Nanobody swaps against a Hymenobacter STAS/SEC14 protein

The target was a STAS/SEC14 domain-containing protein from Hymenobacter, possibly one domain of it: MLEDTKHYFSNAVGSVLYVPGSFVYLHWTGEPLRTAELRALYIHARNLLLRYKLRRILADHRAMPAAFAPADLGWLLSEWFPNMVEKIPQVRYAALPNQHPERRLHTDEVVQALRRYAEVAIFEDIAPATAWLKAE

The starting binder was a 119-residue nanobody: EVQLVESGGGVVQPGRSLRLSCAASGFTVSSGLMSWVRQAPGKGLEWIGDILYSGVTVYNPSLKSLVTISRDDSTNTLYLQMNSLRAEDTAIYYCAKSQITRRSISYLWGKGTLVTVSS

In silico complex, binder last:
């Protein structure tokens, strides 16, 4: 359970919040995904990092209703992440994978691709993820 | 036994194109993330790009306009298409299969294939 979070952006599919001076928190509503709303969450998460000079992200995919569509995954790996790390050095990205094991197939490959751009780690719960994000 | 064998290297003139192949045995090229990397003389390894199980490709931004990664599941082969070759593309080119353990990522590498770009 996260404390001291502030809301930044929400739409039908998810929310972007932040802990001041610490990290951005992205999570999903469980509603069906649409490309425009999915990409809006990630764009706002990047804008939040830039606005408040943060470099840490917790991506909580536990309630995500489906795996990323290939086009959206391609956009994240080929455009969103590279453009973000060009502007924000030393990004640290913690992911909580989908709560349903069948929806987290290929998660290790995605993490491997993300590690081209940032420090990336997977956790099952928020507490160890936030501890890792804050660690020096 | 898991093996990767690169081929297709050689001497080419600047501005030409070249396609490299990576024949895989002991596993299916579409079962996980595959990569191309290169090492120019006197330099460290440079990542060229990845292809994920889904067919999604990711490229080193500095090479994105010059390379295309693909695979052929029927021949269990990974490909690297390189266009508009330059002298600085002279390198040994390797394909790699990632192996993710609980604690780390390791790679199975091929022996490499040499590409020399000279006028």
């Amino acid at each position: 359970m996260l404390e001291d979070t502030k809301h930044y952006f929400s739409n039908a599919v998810g929310s972007v919040l932040y802990v001041p001076g610490s990290f951005v928190y992205l999570h999903w509503t469980g509603e069906p995904l649409r490309t425009a709303e999915l990409r809006a969450l990630y764009i706002h998460a990047r804008n939040l990092l830039l606005r408040y000079k943060l470099r840490r992200i917790l991506a909580d995919h536990r309630a995500m209703p489906a795996a990323f569509a290939p086009a959206d995954l391609g956009w994240l790996l080929s455009e969103w992440f590279p453009n973000m790390v060009e502007k924000i050095p030393q990004v640290r990205y913690a992911a909580l994978p989908n709560q349903h094991p069948e929806r987290r197939l290929h998660t290790d490959e995605v993490v491997q691709a993300l590690r081209r751009y940032a420090e990336v780690a997977i956790f099952e719960d928020i507490a160890p993820a936030t501890a890792w994000l804050k660690a020096e | 036994e898991v093996q990767l064998v690169e081929s297709g290297g050689g001497v080419v003139q600047p501005g030409r194109s070249l396609r490299l192949s990576c024949a895989a045995s002991g596993f299916t090229v579409s079962s996980g993330l595959m990569s191309w990397v290169r090492q120019a003389p006197g330099k460290g390894l440079e990542w060229i790009g990845d292809i994920l199980y889904s067919g999604v490709t990711v490229y080193n931004p500095s090479l994105k306009s010059l390379v295309t990664i693909s695979r052929d599941d029927s021949t269990n082969t990974l490909y690297l298409q390189m266009n508009s070759l330059r002298a600085e593309d002279t390198a040994i080119y390797y394909c790699a299969k990632s192996q993710i353990t609980r604690r780390s990522i390791s790679y199975l590498w091929g022996k490499g294939t040499l590409v020399t770009v000279s006028s």

Numbering runs sequentially along each chain, without an antibody scheme. All structures and binding effects here were computed, not measured.

The starting site was helical, with target P70, G74, L77 and S78 on one side and the stretch from H106 to Y117 on the other. The binder's CDR2 spanned both, while CDR1 and CDR3 met around target Q112. Binder S35, W47 and D50 held target R116 through a hydrogen bond, packing and a salt bridge, respectively.

1. The first trial was L33W/Y107Q. In CDR1, L33 lay against target E109, Q112 and A113, with a backbone hydrogen bond to E109, while Y107 in CDR3 only grazed target Q112 and R116. The variant was predicted to lose a great deal of affinity. No reliable pose emerged. Tryptophan may have been too bulky beside the helix, but the swaps were not separated.

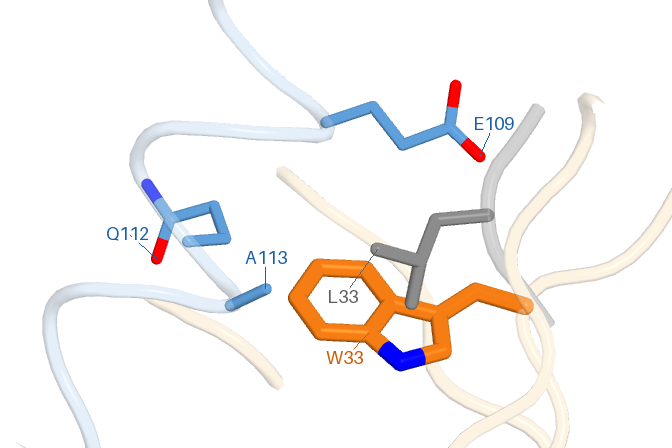
Binder L33W beside target E109, Q112 and A113, with the old side chain gray, the new one orange and target residues blue. The close-ups each come from a single predicted structure, whose polar contacts are dashed; the text follows the consensus of the predictions, so the two can differ.

2. S98A/I105Q changed two CDR3 residues that met target Q112, the serine by a hydrogen bond and the isoleucine by packing. The pair made the modelled binding better, and this became the best design so far. In a shifted pose, both new residues touched target Q112, and Q105 also reached R115. Binder L52 gained target L73 and the backbone of binder T101 bonded to R115, although contacts with target S78 and Y117 lapsed. The repositioning may have mattered as much as either side chain.

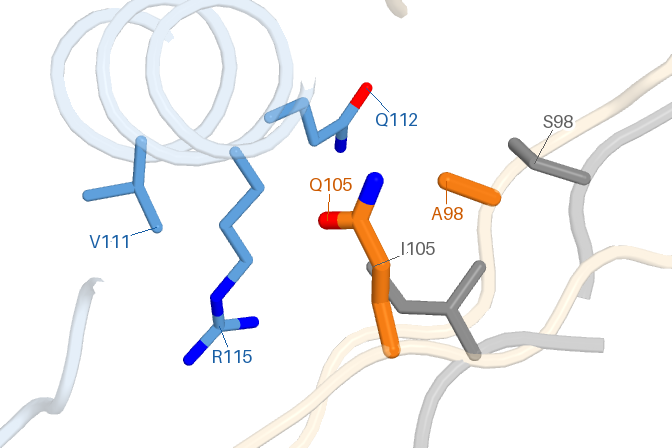
Binder S98A/I105Q with target V111, Q112 and R115.

3. I100F replaced a CDR3 isoleucine that rested on target D108, V111 and Q112. Predicted binding was impaired. The phenylalanine kept only the D108 contact, suggesting that this version of the loop could not seat the larger ring.

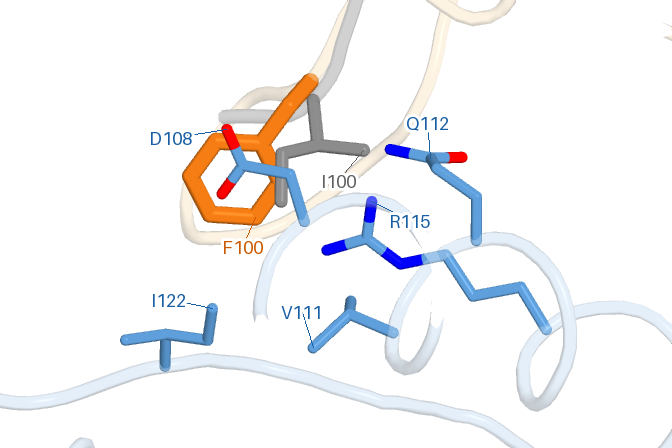
Binder I100F with target D108, V111, Q112, R115 and I122.

4. L33R altered the CDR1 leucine, which now touched target E109 and Q112 and retained its backbone bond. Computed affinity was sharply reduced, and the binder could not be placed with confidence. Despite the nearby glutamate, a long, charged side chain probably fitted this spot less well than a compact hydrophobic one.

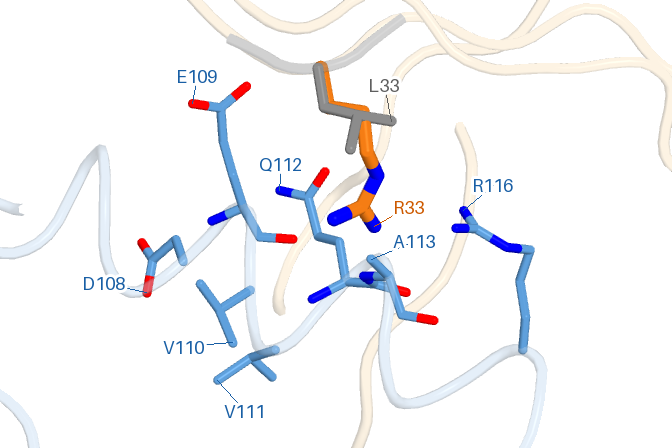
Binder L33R, laid onto the earlier design's pose, near target E109, Q112 and A113.

5. T28A/Y53R/Q105I involved all three loops. Binder T28 had no lasting contact, Y53 packed and hydrogen-bonded with target H106 and E109, and Q105 lay against target Q112 and R115. The prediction put this variant far behind the best design so far. With no dependable pose, contacts could not explain the loss.

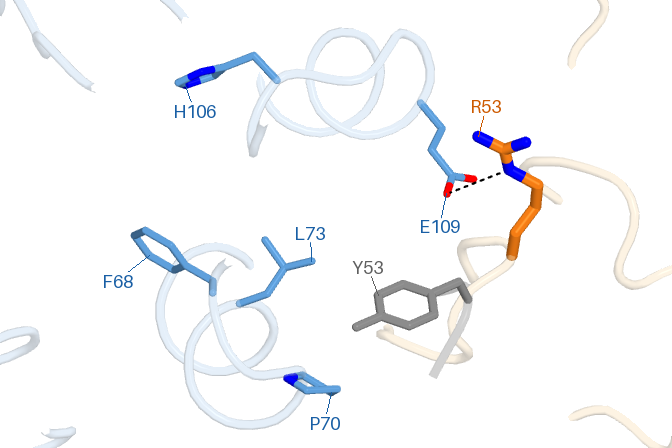
Binder Y53R with target F68, P70, L73, H106 and E109.

6. S54M changed a CDR2 serine that sat against target P70. With this swap, the binder was expected to grip more tightly, and it was carried forward. Methionine still touched P70, and its longer, nonpolar side chain plausibly covered the proline ring better. The benefit may also have been indirect: binder Y53 gained packing with target A67 and a hydrogen bond to the F68 backbone, while binder L33 regained target A113.

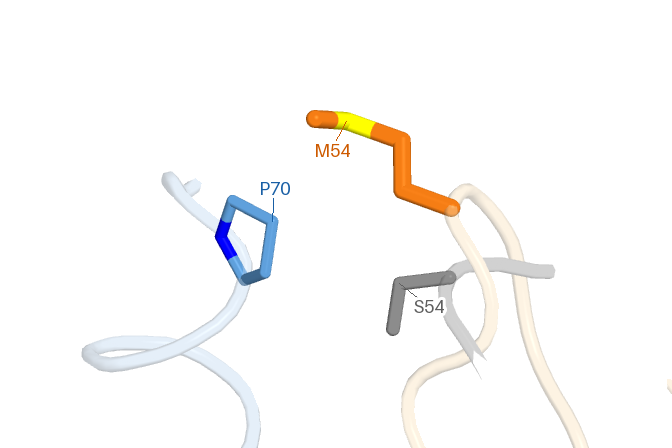
Binder S54M beside target P70.

7. Next came Y53R/R102Y/S104T. Binder Y53 contacted target A67, F68, L73, H106 and E109. In CDR3, R102 paired backbones with target I122 and formed a salt bridge with E124, though it sat near the like charge of target R104. The backbones of binder R102 and S104 both bonded to target R115. The variant was predicted to lose much of its affinity. R53 made a salt bridge with target E109 but left A67, F68 and L73, while Y102 only brushed R115 and T104 had no stable partner. One new ion pair apparently could not repay the losses in two loops.

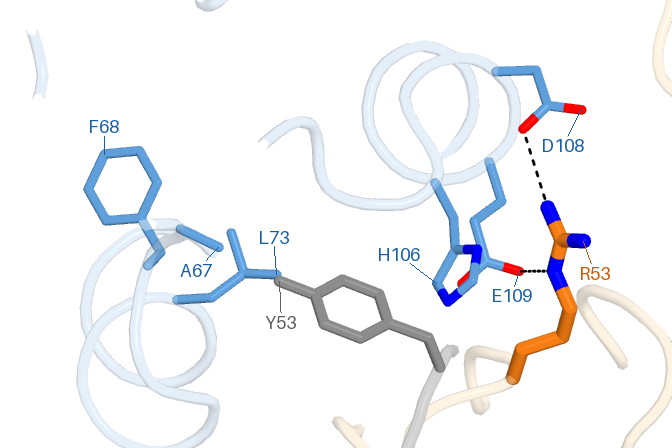
Binder Y53R with target A67, F68, L73, H106 and E109.

8. I100F/Q105P/Y107D lay entirely in CDR3. I100 touched target D108 and Q112, Q105 lay against target Q112 and R115 and bonded to the Q112 backbone, and Y107 skimmed target R116. Together the swaps made modelled binding far better, and all were kept. F100 now nestled among target D108, V111, Q112 and I122, P105 covered Q112, R115 and V120, and D107 formed a salt bridge with R115. Binder R103 paired backbones with target I122, although binder L33 and T101 lost their backbone bonds. Since I100F alone had ranked worse in trial 3, its value seemed to depend on context. Proline's rigidity and the salt bridge may have positioned the loop to seat the ring, though M54 was also present by now.

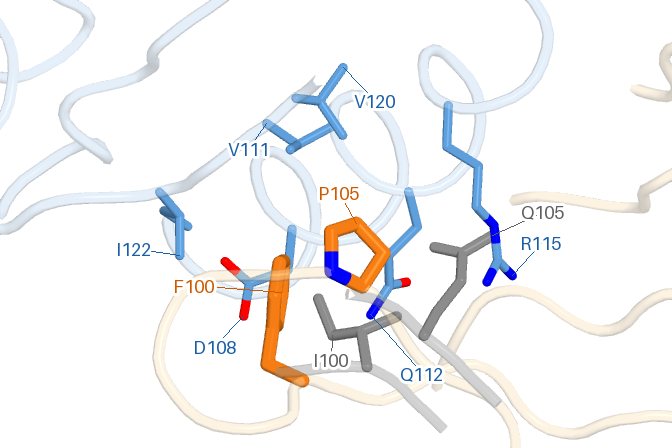
Binder I100F/Q105P with target D108, V111, Q112, R115, V120 and I122.

9. F100Y added a hydroxyl to the ring lying among target D108, V111, Q112 and I122. Predicted binding was severely impaired. Tyrosine kept only D108 and I122, and binder R103 stopped packing against target I122. The partly hydrophobic patch probably had little room for the extra polar group.

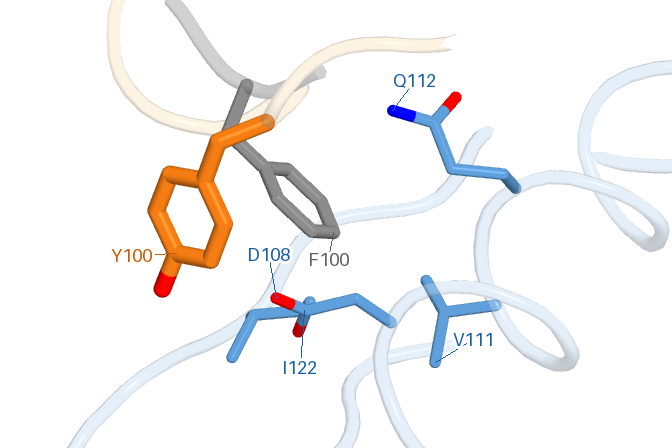
Binder F100Y with target D108, V111, Q112 and I122.

10. Y53N/S106D replaced the CDR2 tyrosine spanning target A67, F68, L73, H106 and E109, and a CDR3 serine that scarcely met target R115. Computed affinity fell steeply. N53 held only target E109, D106 found no regular partner, and in the shifted pose binder F100 left target V111 and I122. Asparagine was probably too short to stand in for the ring, though the aspartate may have contributed.

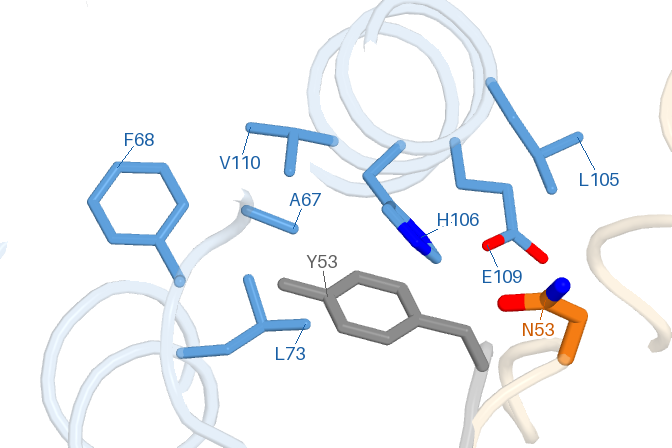
Binder Y53N with target A67, F68, L73, H106 and E109.

11. In G32R/A98H/Q99N, the CDR1 glycine had lightly touched target E109, while in CDR3 A98 sat against target Q112 and Q99 grazed it. The variant came out far behind the best design so far in the prediction. R32 hardly engaged target E109, H98 stayed on Q112, and N99 made no consistent contact. The pose moved, costing CDR2 contacts with target A67, the F68 backbone and L73. Added bulk at binder position 32 or 98 may have displaced the nanobody.

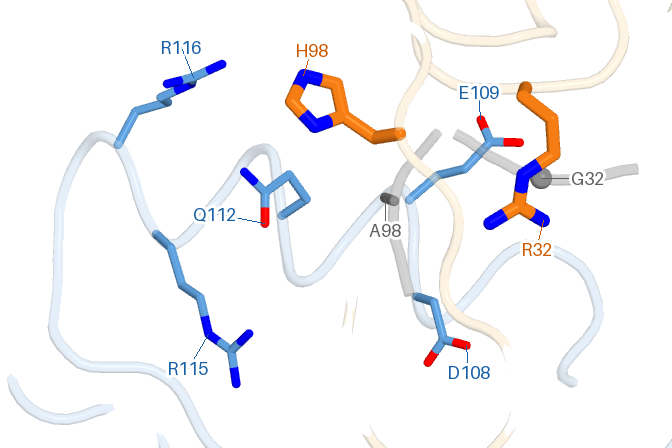
Binder G32R/A98H with target D108, E109, Q112, R115 and R116.

12. Y53R/F100I/D107Y removed the tyrosine between target F68 and E109, the phenylalanine on target V111 and I122, and the aspartate paired with target R115. The resulting binder was expected to grip far more loosely. In an altered pose, R53 kept only its backbone bond to target E109, I100 touched only D108, and Y107 hydrogen-bonded to R116. That bond was presumably a poor exchange for two packed rings and a salt bridge.

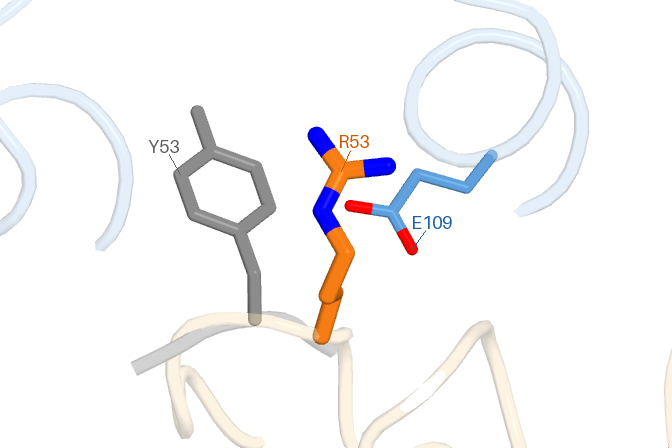
Binder Y53R beside target E109, with the old binder laid onto the new pose.

13. L33N/L52M/A98Y made a swap in each CDR. L33 touched target E109, Q112 and A113, L52 bridged target L73, L77, E109 and A113, and A98 met target Q112. A large loss of affinity was predicted. N33 hydrogen-bonded to target Q112 and the E109 backbone, M52 lost L73, and Y98 remained on Q112. The binder shifted, and its Y53 gave up target A67, L73 and the bond to F68. That disruption may have outweighed the new polar contacts, but no single swap could be blamed.

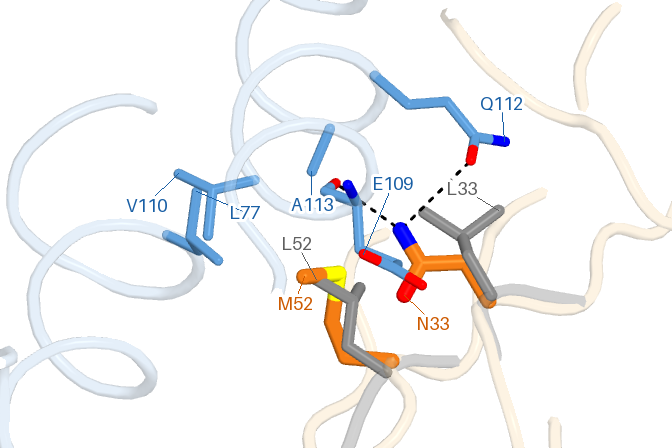
Binder L33N/L52M near target L77, E109, Q112 and A113, with the old binder laid onto the new pose.

14. F100R put a charge where the ring had met target D108, V111, Q112 and I122. It made modelled binding far worse. Arginine merely brushed Q112 and formed no salt bridge with D108. CDR2 gained target S78, V110 and Y117 but lost contacts around A67, F68 and L73. The patch seemed to reward nonpolar packing despite its acidic edge.

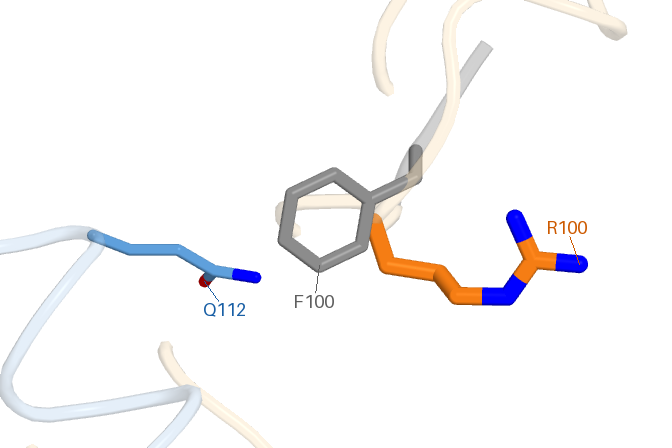
Binder F100R beside target Q112, with the old binder laid onto the new pose.

15. Y53R/Q99L/P105S changed the tyrosine between target F68 and E109, a glutamine at the fringe of target Q112, and the proline on target Q112, R115 and V120. Predicted binding was greatly impaired. R53 formed a salt bridge with target E109, but neither L99 nor S105 kept a steady contact. The pose shifted, binder F100 left target V111, and binder R103 lost its backbone pairing with target I122. This fitted a shaping role for proline, without separating it from the loss of Y53.

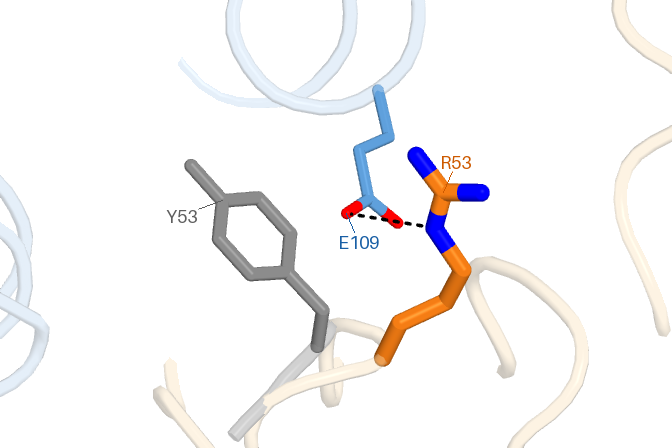
Binder Y53R beside target E109, with the old binder laid onto the new pose.

The best design overall came from trial 8 and carried S54M/S98A/I100F/I105P/Y107D relative to the start. It was predicted to bind far better than the starting nanobody, through a confidently modelled interface.

Its sequence was: EVQLVESGGGVVQPGRSLRLSCAASGFTVSSGLMSWVRQAPGKGLEWIGDILYMGVTVYNPSLKSLVTISRDDSTNTLYLQMNSLRAEDTAIYYCAKAQFTRRSPSDLWGKGTLVTVSS

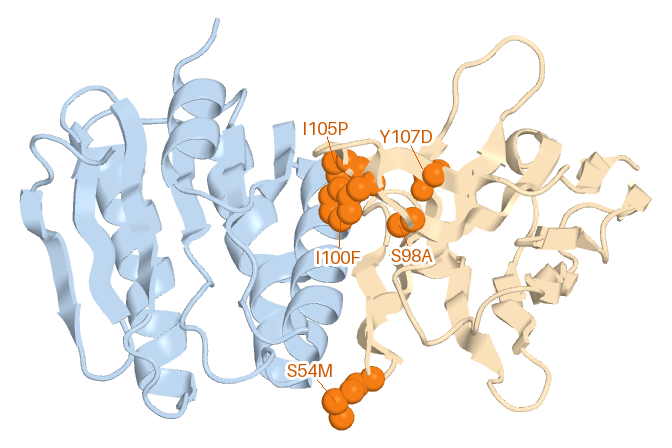
The final complex, with the target pale blue, the binder pale orange and the side chains that differ from the start as orange spheres.

Against this target, the predictions favored two aromatic anchors. In CDR2, binder Y53 reached from the target's A67–F68 loop to H106 and E109, flanked by hydrophobic L52 on the helices and M54 on target P70. Every variant lacking Y53 fared far worse, though each carried other swaps. In CDR3, binder F100 covered target V111 and I122, but was favored only in a design that also had P105 against target V120 and acidic D107 opposite target R115. That loop also paired the backbone of binder R103 with the target strand at I122. Between the anchors, the predictions favored compact, nonpolar L33 and A98 near target Q112, while binder S35, W47 and D50, never varied, held target R116.

The predictions argued most directly against tyrosine or arginine at binder position 100 and arginine at 33, and less certainly against bulk at 32, 33 or 98. They gave no support for trading a well-packed side chain for an arginine simply because target D108 or E109 lay nearby.